The target is a ParB N-terminal domain-containing protein from Actinomycetes.

Target sequence: MSQREFFQFLAYRWDVTKAQQIAATLPVHRFDPQPWFGWLNAVALNEEHISTVDLDRPIIAVRLREAEGNAMIIDGWHRIARAQREGVTALPIVVLSEDQEYQVRIFGGDKPGKHGS

Starting nanobody, numbered sequentially along the chain: QVQLVESGGGLVQAGGSLRLSCAASGRTSYGFIVGWFRQAPGKERDIVAAILLKSGRTYYADSVKGRFTISRDNAKNTVYLQMNSLKPEDTAVYYCNAMDISYDPDNSYNSWGQGTQVTVSS

The predicted pose of the binder on its target:
Amino acid sequence: MSQREFFQFLAYRWDVTKAQQIAATLPVHRFDPQPWFGWLNAVALNEEHISTVDLDRPIIAVRLREAEGNAMIIDGWHRIARAQREGVTALPIVVLSEDQEYQVRIFGGDKPGKHGS
Amino acid sequence: QVQLVESGGGLVQAGGSLRLSCAASGRTSYGFIVGWFRQAPGKERDIVAAILLKSGRTYYADSVKGRFTISRDNAKNTVYLQMNSLKPEDTAVYYCNAMDISYDPDNSYNSWGQGTQVTVSS
Repeated sequence: MSQREFFQFLAYRWDVTKAQQIAATLPVHRFDPQPWFGWLNAVALNEEHISTVDLDRPIIAVRLREAEGNAMIIDGWHRIARAQREGVTALPIVVLSEDQEYQVRIFGGDKPGKHGS
Repeated sequence: QVQLVESGGGLVQAGGSLRLSCAASGRTSYGFIVGWFRQAPGKERDIVAAILLKSGRTYYADSVKGRFTISRDNAKNTVYLQMNSLKPEDTAVYYCNAMDISYDPDNSYNSWGQGTQVTVSS
């Protein structure tokens, strides 16, 4: 798995590389990061990378079928951390549909860690 | 809109217990994840526990494992944090928050409440 990027949170794992490929075909929206600053300590961040990330690269959120379409951020937490430090009030975001999310989910919820259903 | 209200804080002696409540009003569900967080003076807000509302799967910070239990009552739209064996270092303002993304900036649903103070004396 040497060149694939992933995100893991609360017993879910997603293929971020594949999510980025899908996201490139989707509309970009504006996202206010301020309400999310309190979640920054719930995710693993590389402190040294926060000042170097590209704020113009869209954050990726995914809608989860078991959450009635509510979305979760799977890529862009370093950009949110940088936005907190620098007072940035808008970031670009793309949102994957429930079907697209399930396609990039490696495991979690009703999706086992093996190939399959 | 989800409006989350924290309650149940107070002053308690070390070794004691408290149950915090996170109530949603004006709607029938929280969505996907609810987290409890705490912020002590001079420190950043840190996650304490989280629950996936559909499955009931839970997660805890190492500092509270075995002492705190997060649970839900979906019929009441309420998430609880049962805190046992409290220590002075648990003293903080406790907040609950739900992860819910709006990509329309005029329809953001994620806001932080006032929190509820927990003070643990020795």

Every structure and binding outcome here is a computed prediction, and none comes from an experiment.

Q: How does F32M/N110V compare with the starting design, the first parent?

A: It ranks lower, and the parent stays. In the parent, Phe32 in CDR1 rests against target Tyr12, Leu64 and Met72, while Asn110 in CDR3 lies against target Trp36. The variant cannot be placed reliably, so its contacts are unknown.

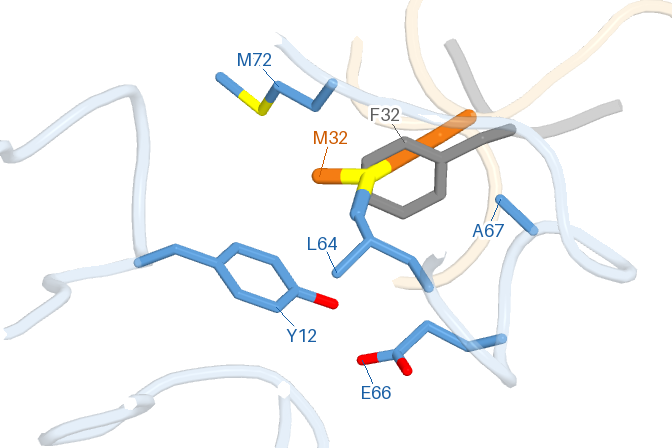
F32M near target Tyr12, Leu64 and Met72, with the old side chain gray, the new one orange and target residues blue. The close-ups each come from a single predicted structure, whose polar contacts are dashed; the discussion ignores those that don't recur across predictions.

Q: What does I33M/N110D do?

A: By the model, it is less likely to bind, and it is dropped. The parent's Ile33 in CDR1 fits against target Phe9, Leu10 and Trp39. Again no trustworthy complex emerges. A flexible methionine may suit that hydrophobic patch poorly, or a charge at 110 may be unwelcome beside target Trp36.

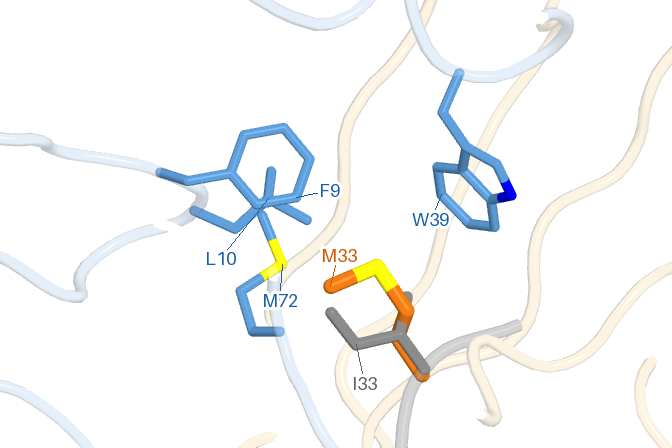
I33M near target Phe9, Leu10 and Trp39.

Q: How does G31A/Y103G/N110S fare?

A: It ranks higher and becomes the parent. Tyr103 in CDR3 lay against target His29 and Val95; glycine gives that up and forms a backbone hydrogen bond to target Arg63. Ser110 keeps the contact with target Trp36 and adds Pro35. Ala31 in CDR1 only grazes the target, but its neighbor Tyr30 gains contacts with target Glu68 and Asn70. A more pliable CDR3 may help, though no replacement is tested alone.

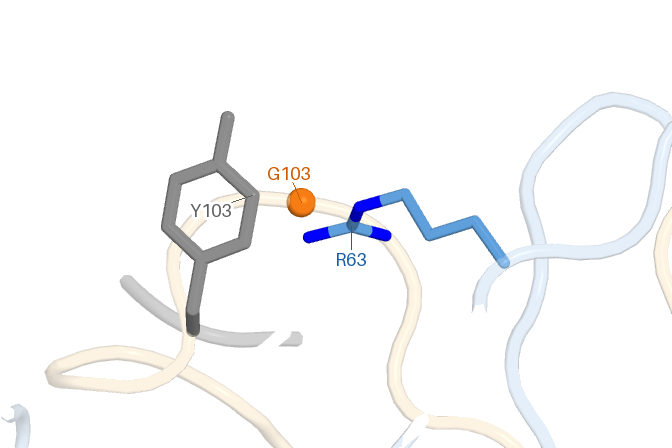
Y103G near target Arg63, with the old binder overlaid on the new pose.

Q: What follows from V34L/M99F/D106T?

A: The variant ranks below the parent, which is kept. Met99 in CDR3 reached target Trp36, Trp39, Met72 and Trp77, whereas Phe99 meets only Trp36 and Trp39. The binder's Ile101 also loses target Ile73, so the rigid ring may fit awkwardly. Thr106 touches target Arg30 but lacks the aspartate's hydrogen bonds to His29 and the Arg30 backbone. Position 34 stays marginal.

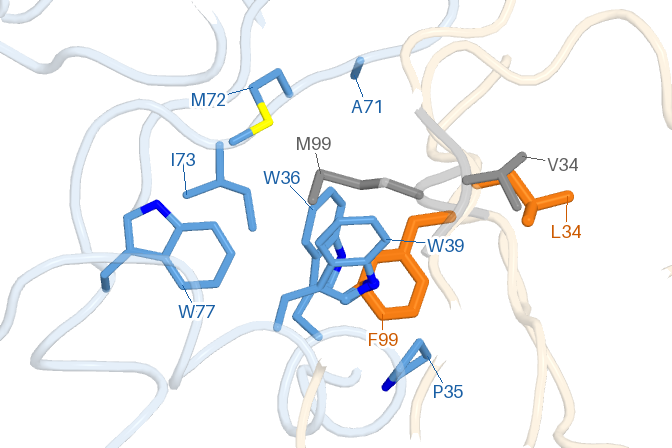
M99F and V34L near target Trp36, Trp39, Met72 and Trp77.

Q: Where does F32Y/N97D/S108F rank?

A: Lower, so it is set aside. Tyr32 trades the phenylalanine's contacts with target Tyr12, Leu64, Ala67 and Met72 for Asn70, perhaps because its hydroxyl suits a nonpolar patch poorly. In CDR3, Asp97 loses the hydrogen bond that Asn97 made to target Trp39. Phe108 reaches target Ile93 and Val95, which apparently does not compensate.

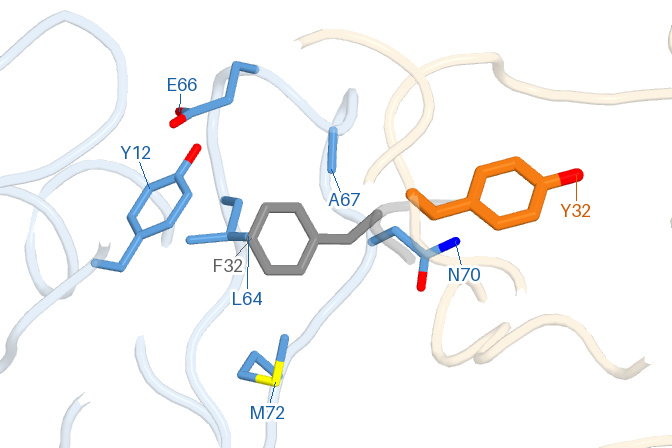
F32Y near target Tyr12, Leu64, Asn70 and Met72.

Q: What is the effect of S29L/A31G/Y59P?

A: The model finds it less likely to bind, and the parent stands. The nanobody settles differently: Pro59 in CDR2 meets target Leu10, which the tyrosine only brushed, and Gly31 makes a backbone hydrogen bond to target Asn70. However, the binder's Tyr30 loses its own bond to that residue, Phe32 leaves target Tyr12 and Leu64, and Leu29 finds no lasting partner. These mixed changes offer no clear cause.

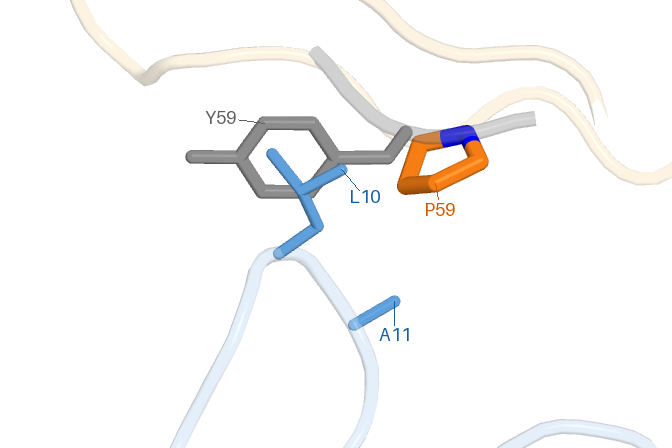
Y59P near target Leu10 and Ala11, with the old binder overlaid on the new pose.

Q: How does R57Q/D100A/I101V compare?

A: It ranks about level with the parent, which is retained. With the binder repositioned, Gln57 in CDR2 hydrogen-bonds to target Tyr12, where the arginine lay against Leu10 and Ala11. In CDR3, Ala100 gives up a hydrogen bond to target Asn70, and the shorter Val101 keeps target Trp36 and Ala71 but loses Ile73 and Arg63. Gains and losses seem to cancel.

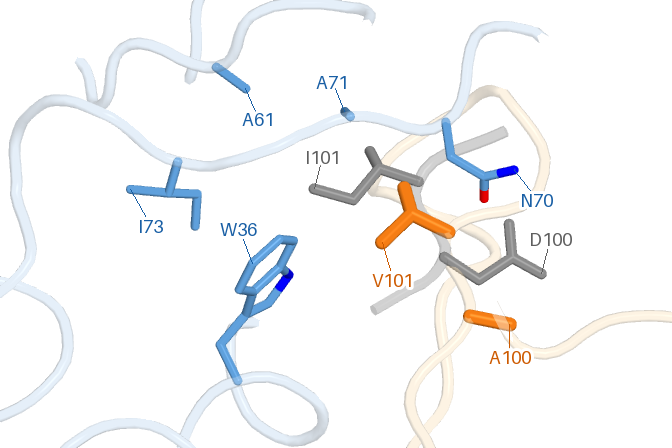
I101V and D100A near target Trp36, Asn70, Ala71 and Ile73.

Q: What happens with R57A/M99I/P105I?

A: It is much more likely to bind, by the model, and becomes the parent. Pro105 in CDR3 touched target His29 and Val95. In a new binding orientation, Ile105 nestles among target Phe31, Trp36, Ala71, Ile73 and Ile93, a hydrophobic pocket well suited to a branched aliphatic side chain. The binder's Phe32 also gains target Trp36 and Asn70 while leaving Tyr12.

Ile99 keeps only target Trp36 and Trp39, as Phe99 did, so reaching Met72 and Trp77 from here appears dispensable. Ala57 gives up most of the arginine's contact. Filling the pocket is a plausible source of the gain, but the three replacements share the credit.

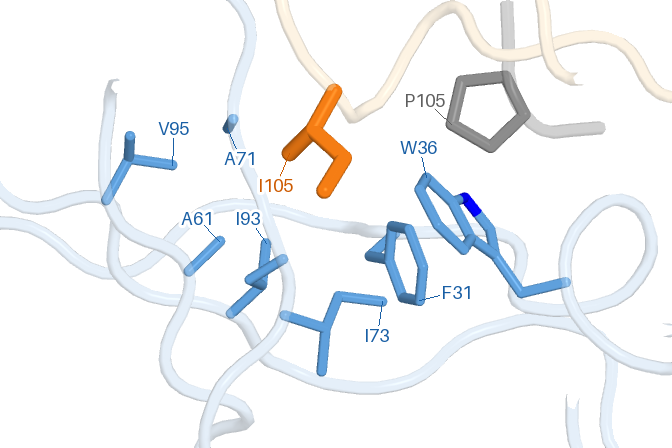
P105I near target Phe31, Trp36, Ala71, Ile73 and Ile93, with the old binder overlaid on the new pose.

Q: What comes of K54R/G103Y/S110D?

A: It ranks far lower and is discarded. In the parent, Lys54 in CDR2 forms a salt bridge with target Glu68, and Ser110 hydrogen-bonds to the backbone of target Pro35. The variant yields no dependable complex. Arginine keeps the charge, so suspicion falls more on the restored bulk at 103 or the acid at 110.

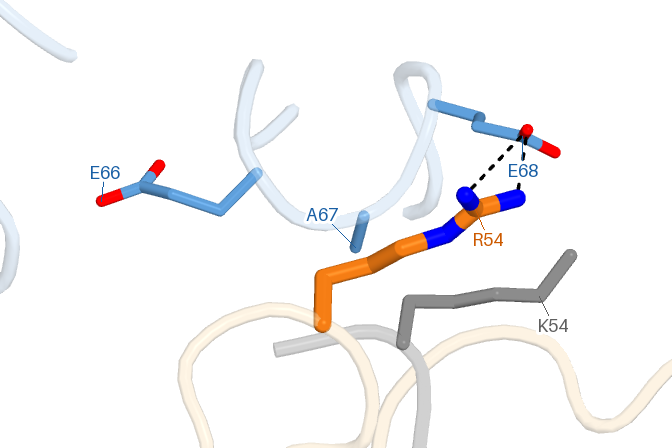
K54R near target Glu66, Ala67 and Glu68.

Q: How does K54N/I105D/D106F do?

A: The predicted chance of binding falls sharply, and the parent stays. Asp105 abandons the hydrophobic pocket, as expected of a charge that is costly to bury. Asn54 touches target Glu66 but cannot form the salt bridge with Glu68. The binder moves, and Phe106 finds target His29 and Val95 without rescuing the variant.

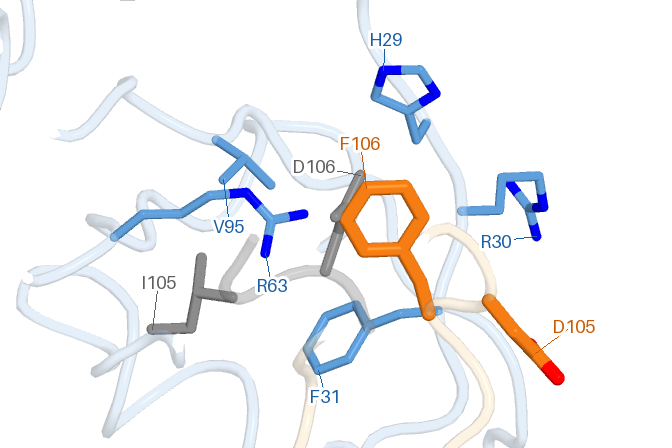
I105D and D106F near target His29, Phe31 and Val95, with the old binder overlaid on the new pose.

Q: What does V34M/K54H/N97M change?

A: Its rank is much lower, so it is not kept. His54 lies along target Glu66, Ala67 and Glu68, but this mostly neutral side chain makes no salt bridge. Met97 touches target Gly38 and Trp39 without the asparagine's hydrogen bond, and Met34 remains peripheral. The binder's Asp104 in CDR3 also loses its salt bridge with target Arg63. Mere contact seems a poor substitute for these polar pairings.

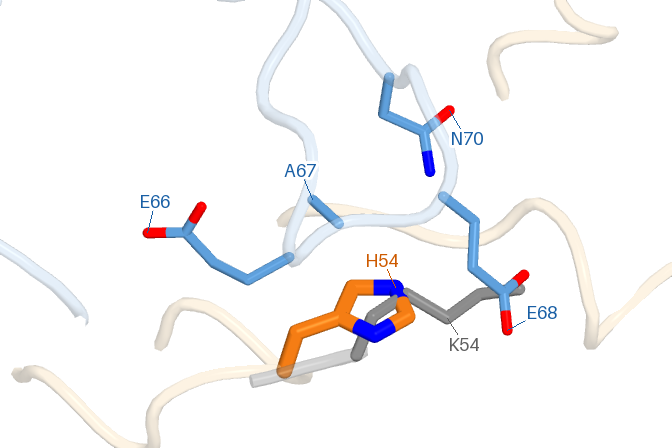
K54H near target Glu66, Ala67 and Glu68.

Q: Where does D104N/S110T land?

A: It lands far below the parent, which remains. Asn104 keeps the aspartate's shape but not its charge, and the salt bridge with target Arg63 disappears. Thr110 retains a hydroxyl yet loses both the hydrogen bond and the contact with target Pro35, perhaps because its extra methyl does not fit. The binder's Phe32 also leaves target Trp36.

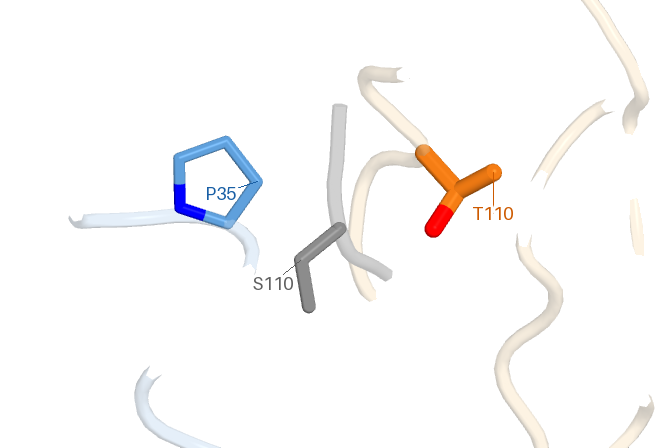
S110T near target Pro35.

Q: What is the result of F32D/K54G/D104N?

A: The variant is far less likely to bind, by the model, and is rejected. Phe32 contacted target Trp36, Ala67, Asn70 and Met72, while Asp32 keeps only Asn70. Gly54 and Asn104 remove the salt bridges with target Glu68 and Arg63. Hydrophobic burial and charge pairing are lost together, so their costs cannot be separated.

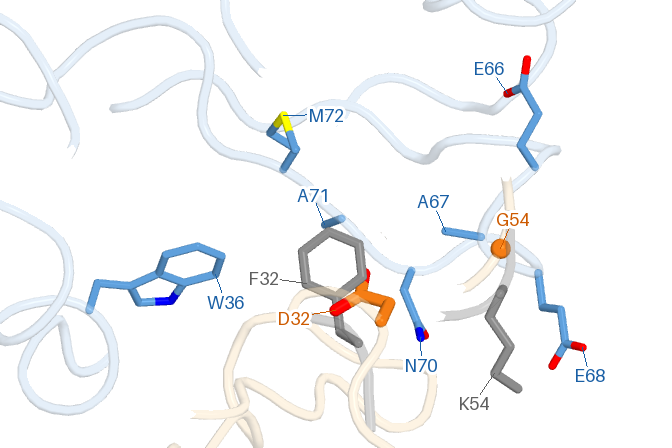
F32D and K54G near target Trp36, Glu68, Asn70 and Met72.

Q: How does Y30M/A57F/N97M rank?

A: It ranks much lower, leaving the parent in place. Phe57 reaches well beyond the alanine, to target Ala11, Tyr12, Gly108 and Gly109. Yet Met97 again lacks the hydrogen bond to target Trp39, and the binder's Ser108 loses its bond to target Trp36. Position 30 has no persistent contact either way. Added surface at the rim apparently cannot offset losses at the tryptophans.

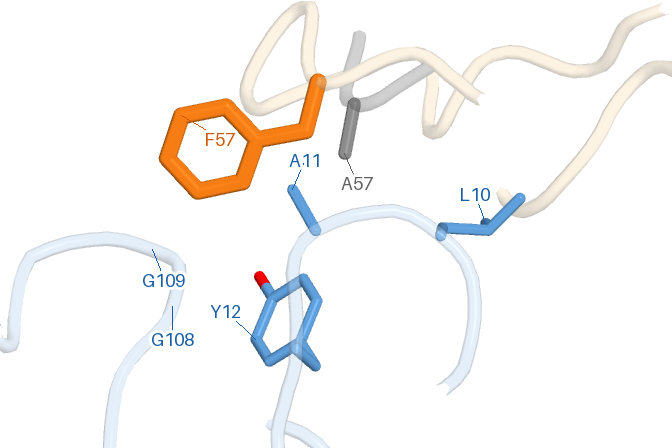
A57F near target Ala11, Tyr12, Gly108 and Gly109.

Q: What does Y59L/S108M/Y109W bring?

A: A lower rank, and no change of parent. Leu59 preserves the tyrosine's contacts with target Phe9 and Leu10, and Trp109 in CDR3 still only skims target Pro35. Met108 adds target Phe31 but lacks the serine's hydrogen bond to Trp36. It may also crowd the loop, since Ile105 loses target Phe31 and Trp36, and Asp104 loses its salt bridge.

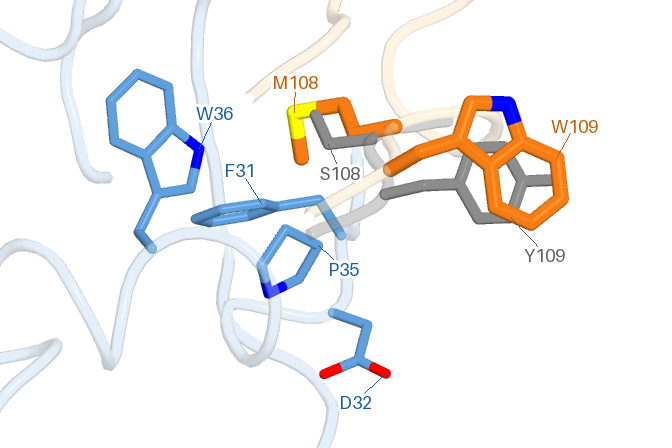
S108M and Y109W near target Phe31, Pro35 and Trp36.

Q: How does I101S/S110L turn out?

A: The model rates it much less likely to bind, and it is dropped. Ser101 makes hydrogen bonds with target Arg63, Asn70 and Ala71, but gives up the isoleucine's nonpolar contact with Trp36. Leu110, like threonine before it, loses target Pro35. The binder's Phe32 leaves target Trp36 and the Asp104 salt bridge breaks, so the new hydrogen bonds seem too little in return.

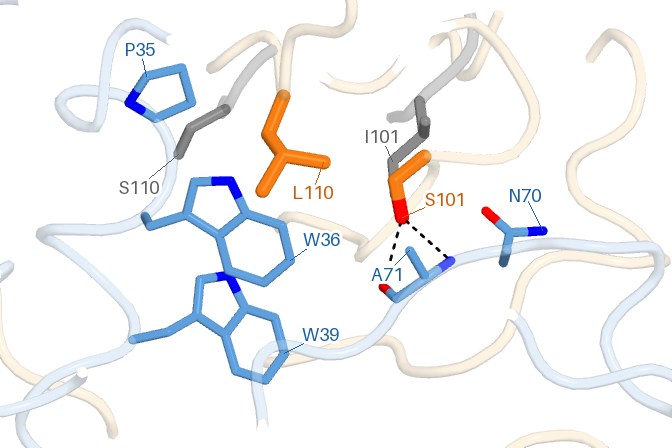
I101S and S110L near target Pro35, Trp36, Asn70 and Ala71.

Q: What about I33T/T58R/D104E?

A: The parent ranks far higher and is kept. The smaller, more polar Thr33 holds target Trp39 but loses Leu10, and neighboring Phe32 loses target Trp36, Ala67 and Met72. Glu104 keeps the negative charge yet forms no salt bridge with target Arg63, suggesting that length matters too. Arg58 in CDR2 hardly engages the target.

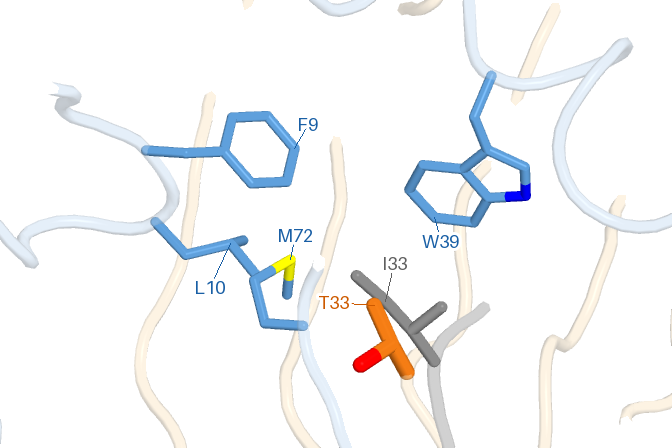
I33T near target Phe9, Leu10 and Trp39.

Q: How does A31I/D106T fare?

A: It is more likely to bind, by the model, and becomes the parent. Thr106 rests against target Phe31, which the aspartate only brushed, and an uncharged side chain plausibly suits that ring better. D106T also appeared in a lower-ranked variant, but with different companions and when Asp106 still had hydrogen bonds to lose. The binder's Ile31 makes no stable contact, and Ile105 loses target Phe31 and Ile93, so the contacts explain the gain only partly.

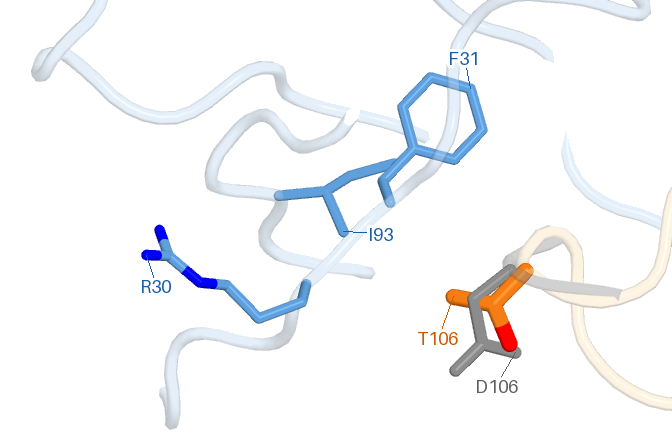
D106T near target Arg30, Phe31 and Ile93.

This last variant is the best overall. It ranks far above the starting design, has a confidently predicted interface, and carries G31I/R57A/M99I/Y103G/P105I/D106T/N110S.

Final sequence: QVQLVESGGGLVQAGGSLRLSCAASGRTSYIFIVGWFRQAPGKERDIVAAILLKSGATYYADSVKGRFTISRDNAKNTVYLQMNSLKPEDTAVYYCNAIDISGDITNSYSSWGQGTQVTVSS

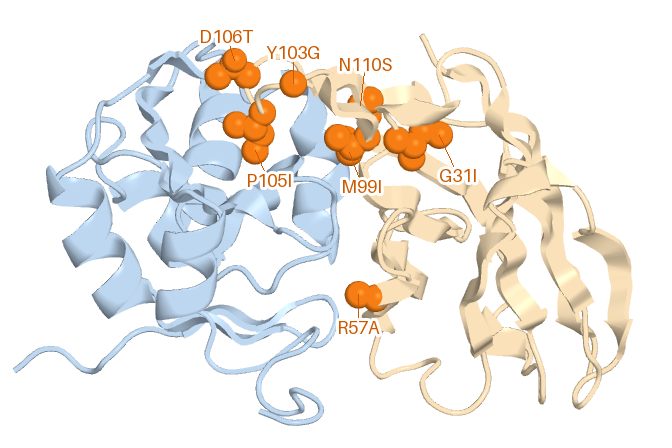
The final complex, with the target pale blue, the binder pale orange and side chains that differ from the start as orange spheres.

The predictions favor a binder that surrounds target Trp36 and Trp39 with hydrophobic side chains: Phe32, Ile33, Ile99, Ile101 and framework Phe37. They also favor a branched aliphatic residue at binder position 105, in the pocket formed by target Trp36, Ala61, Ala71 and Ile73, with threonine at 106 against target Phe31.

Around that core, the favored polar pairings are specific. Binder Lys54 pairs with target Glu68, binder Asp104 with target Arg63, and binder Asn97 and Ser108 hydrogen-bond to target Trp39 and Trp36, respectively. Small residues accompany the best predictions at binder positions 57, 103 and 110, with serine at 110 beside target Pro35.

Although the replacements were always tested in groups, the predictions argue against polar or charged residues in the hydrophobic core, bulk at 108 or 110, and even conservative changes at 104. Extra contact at the rim is not predicted to repay the loss of a salt bridge or of a hydrogen bond to either tryptophan.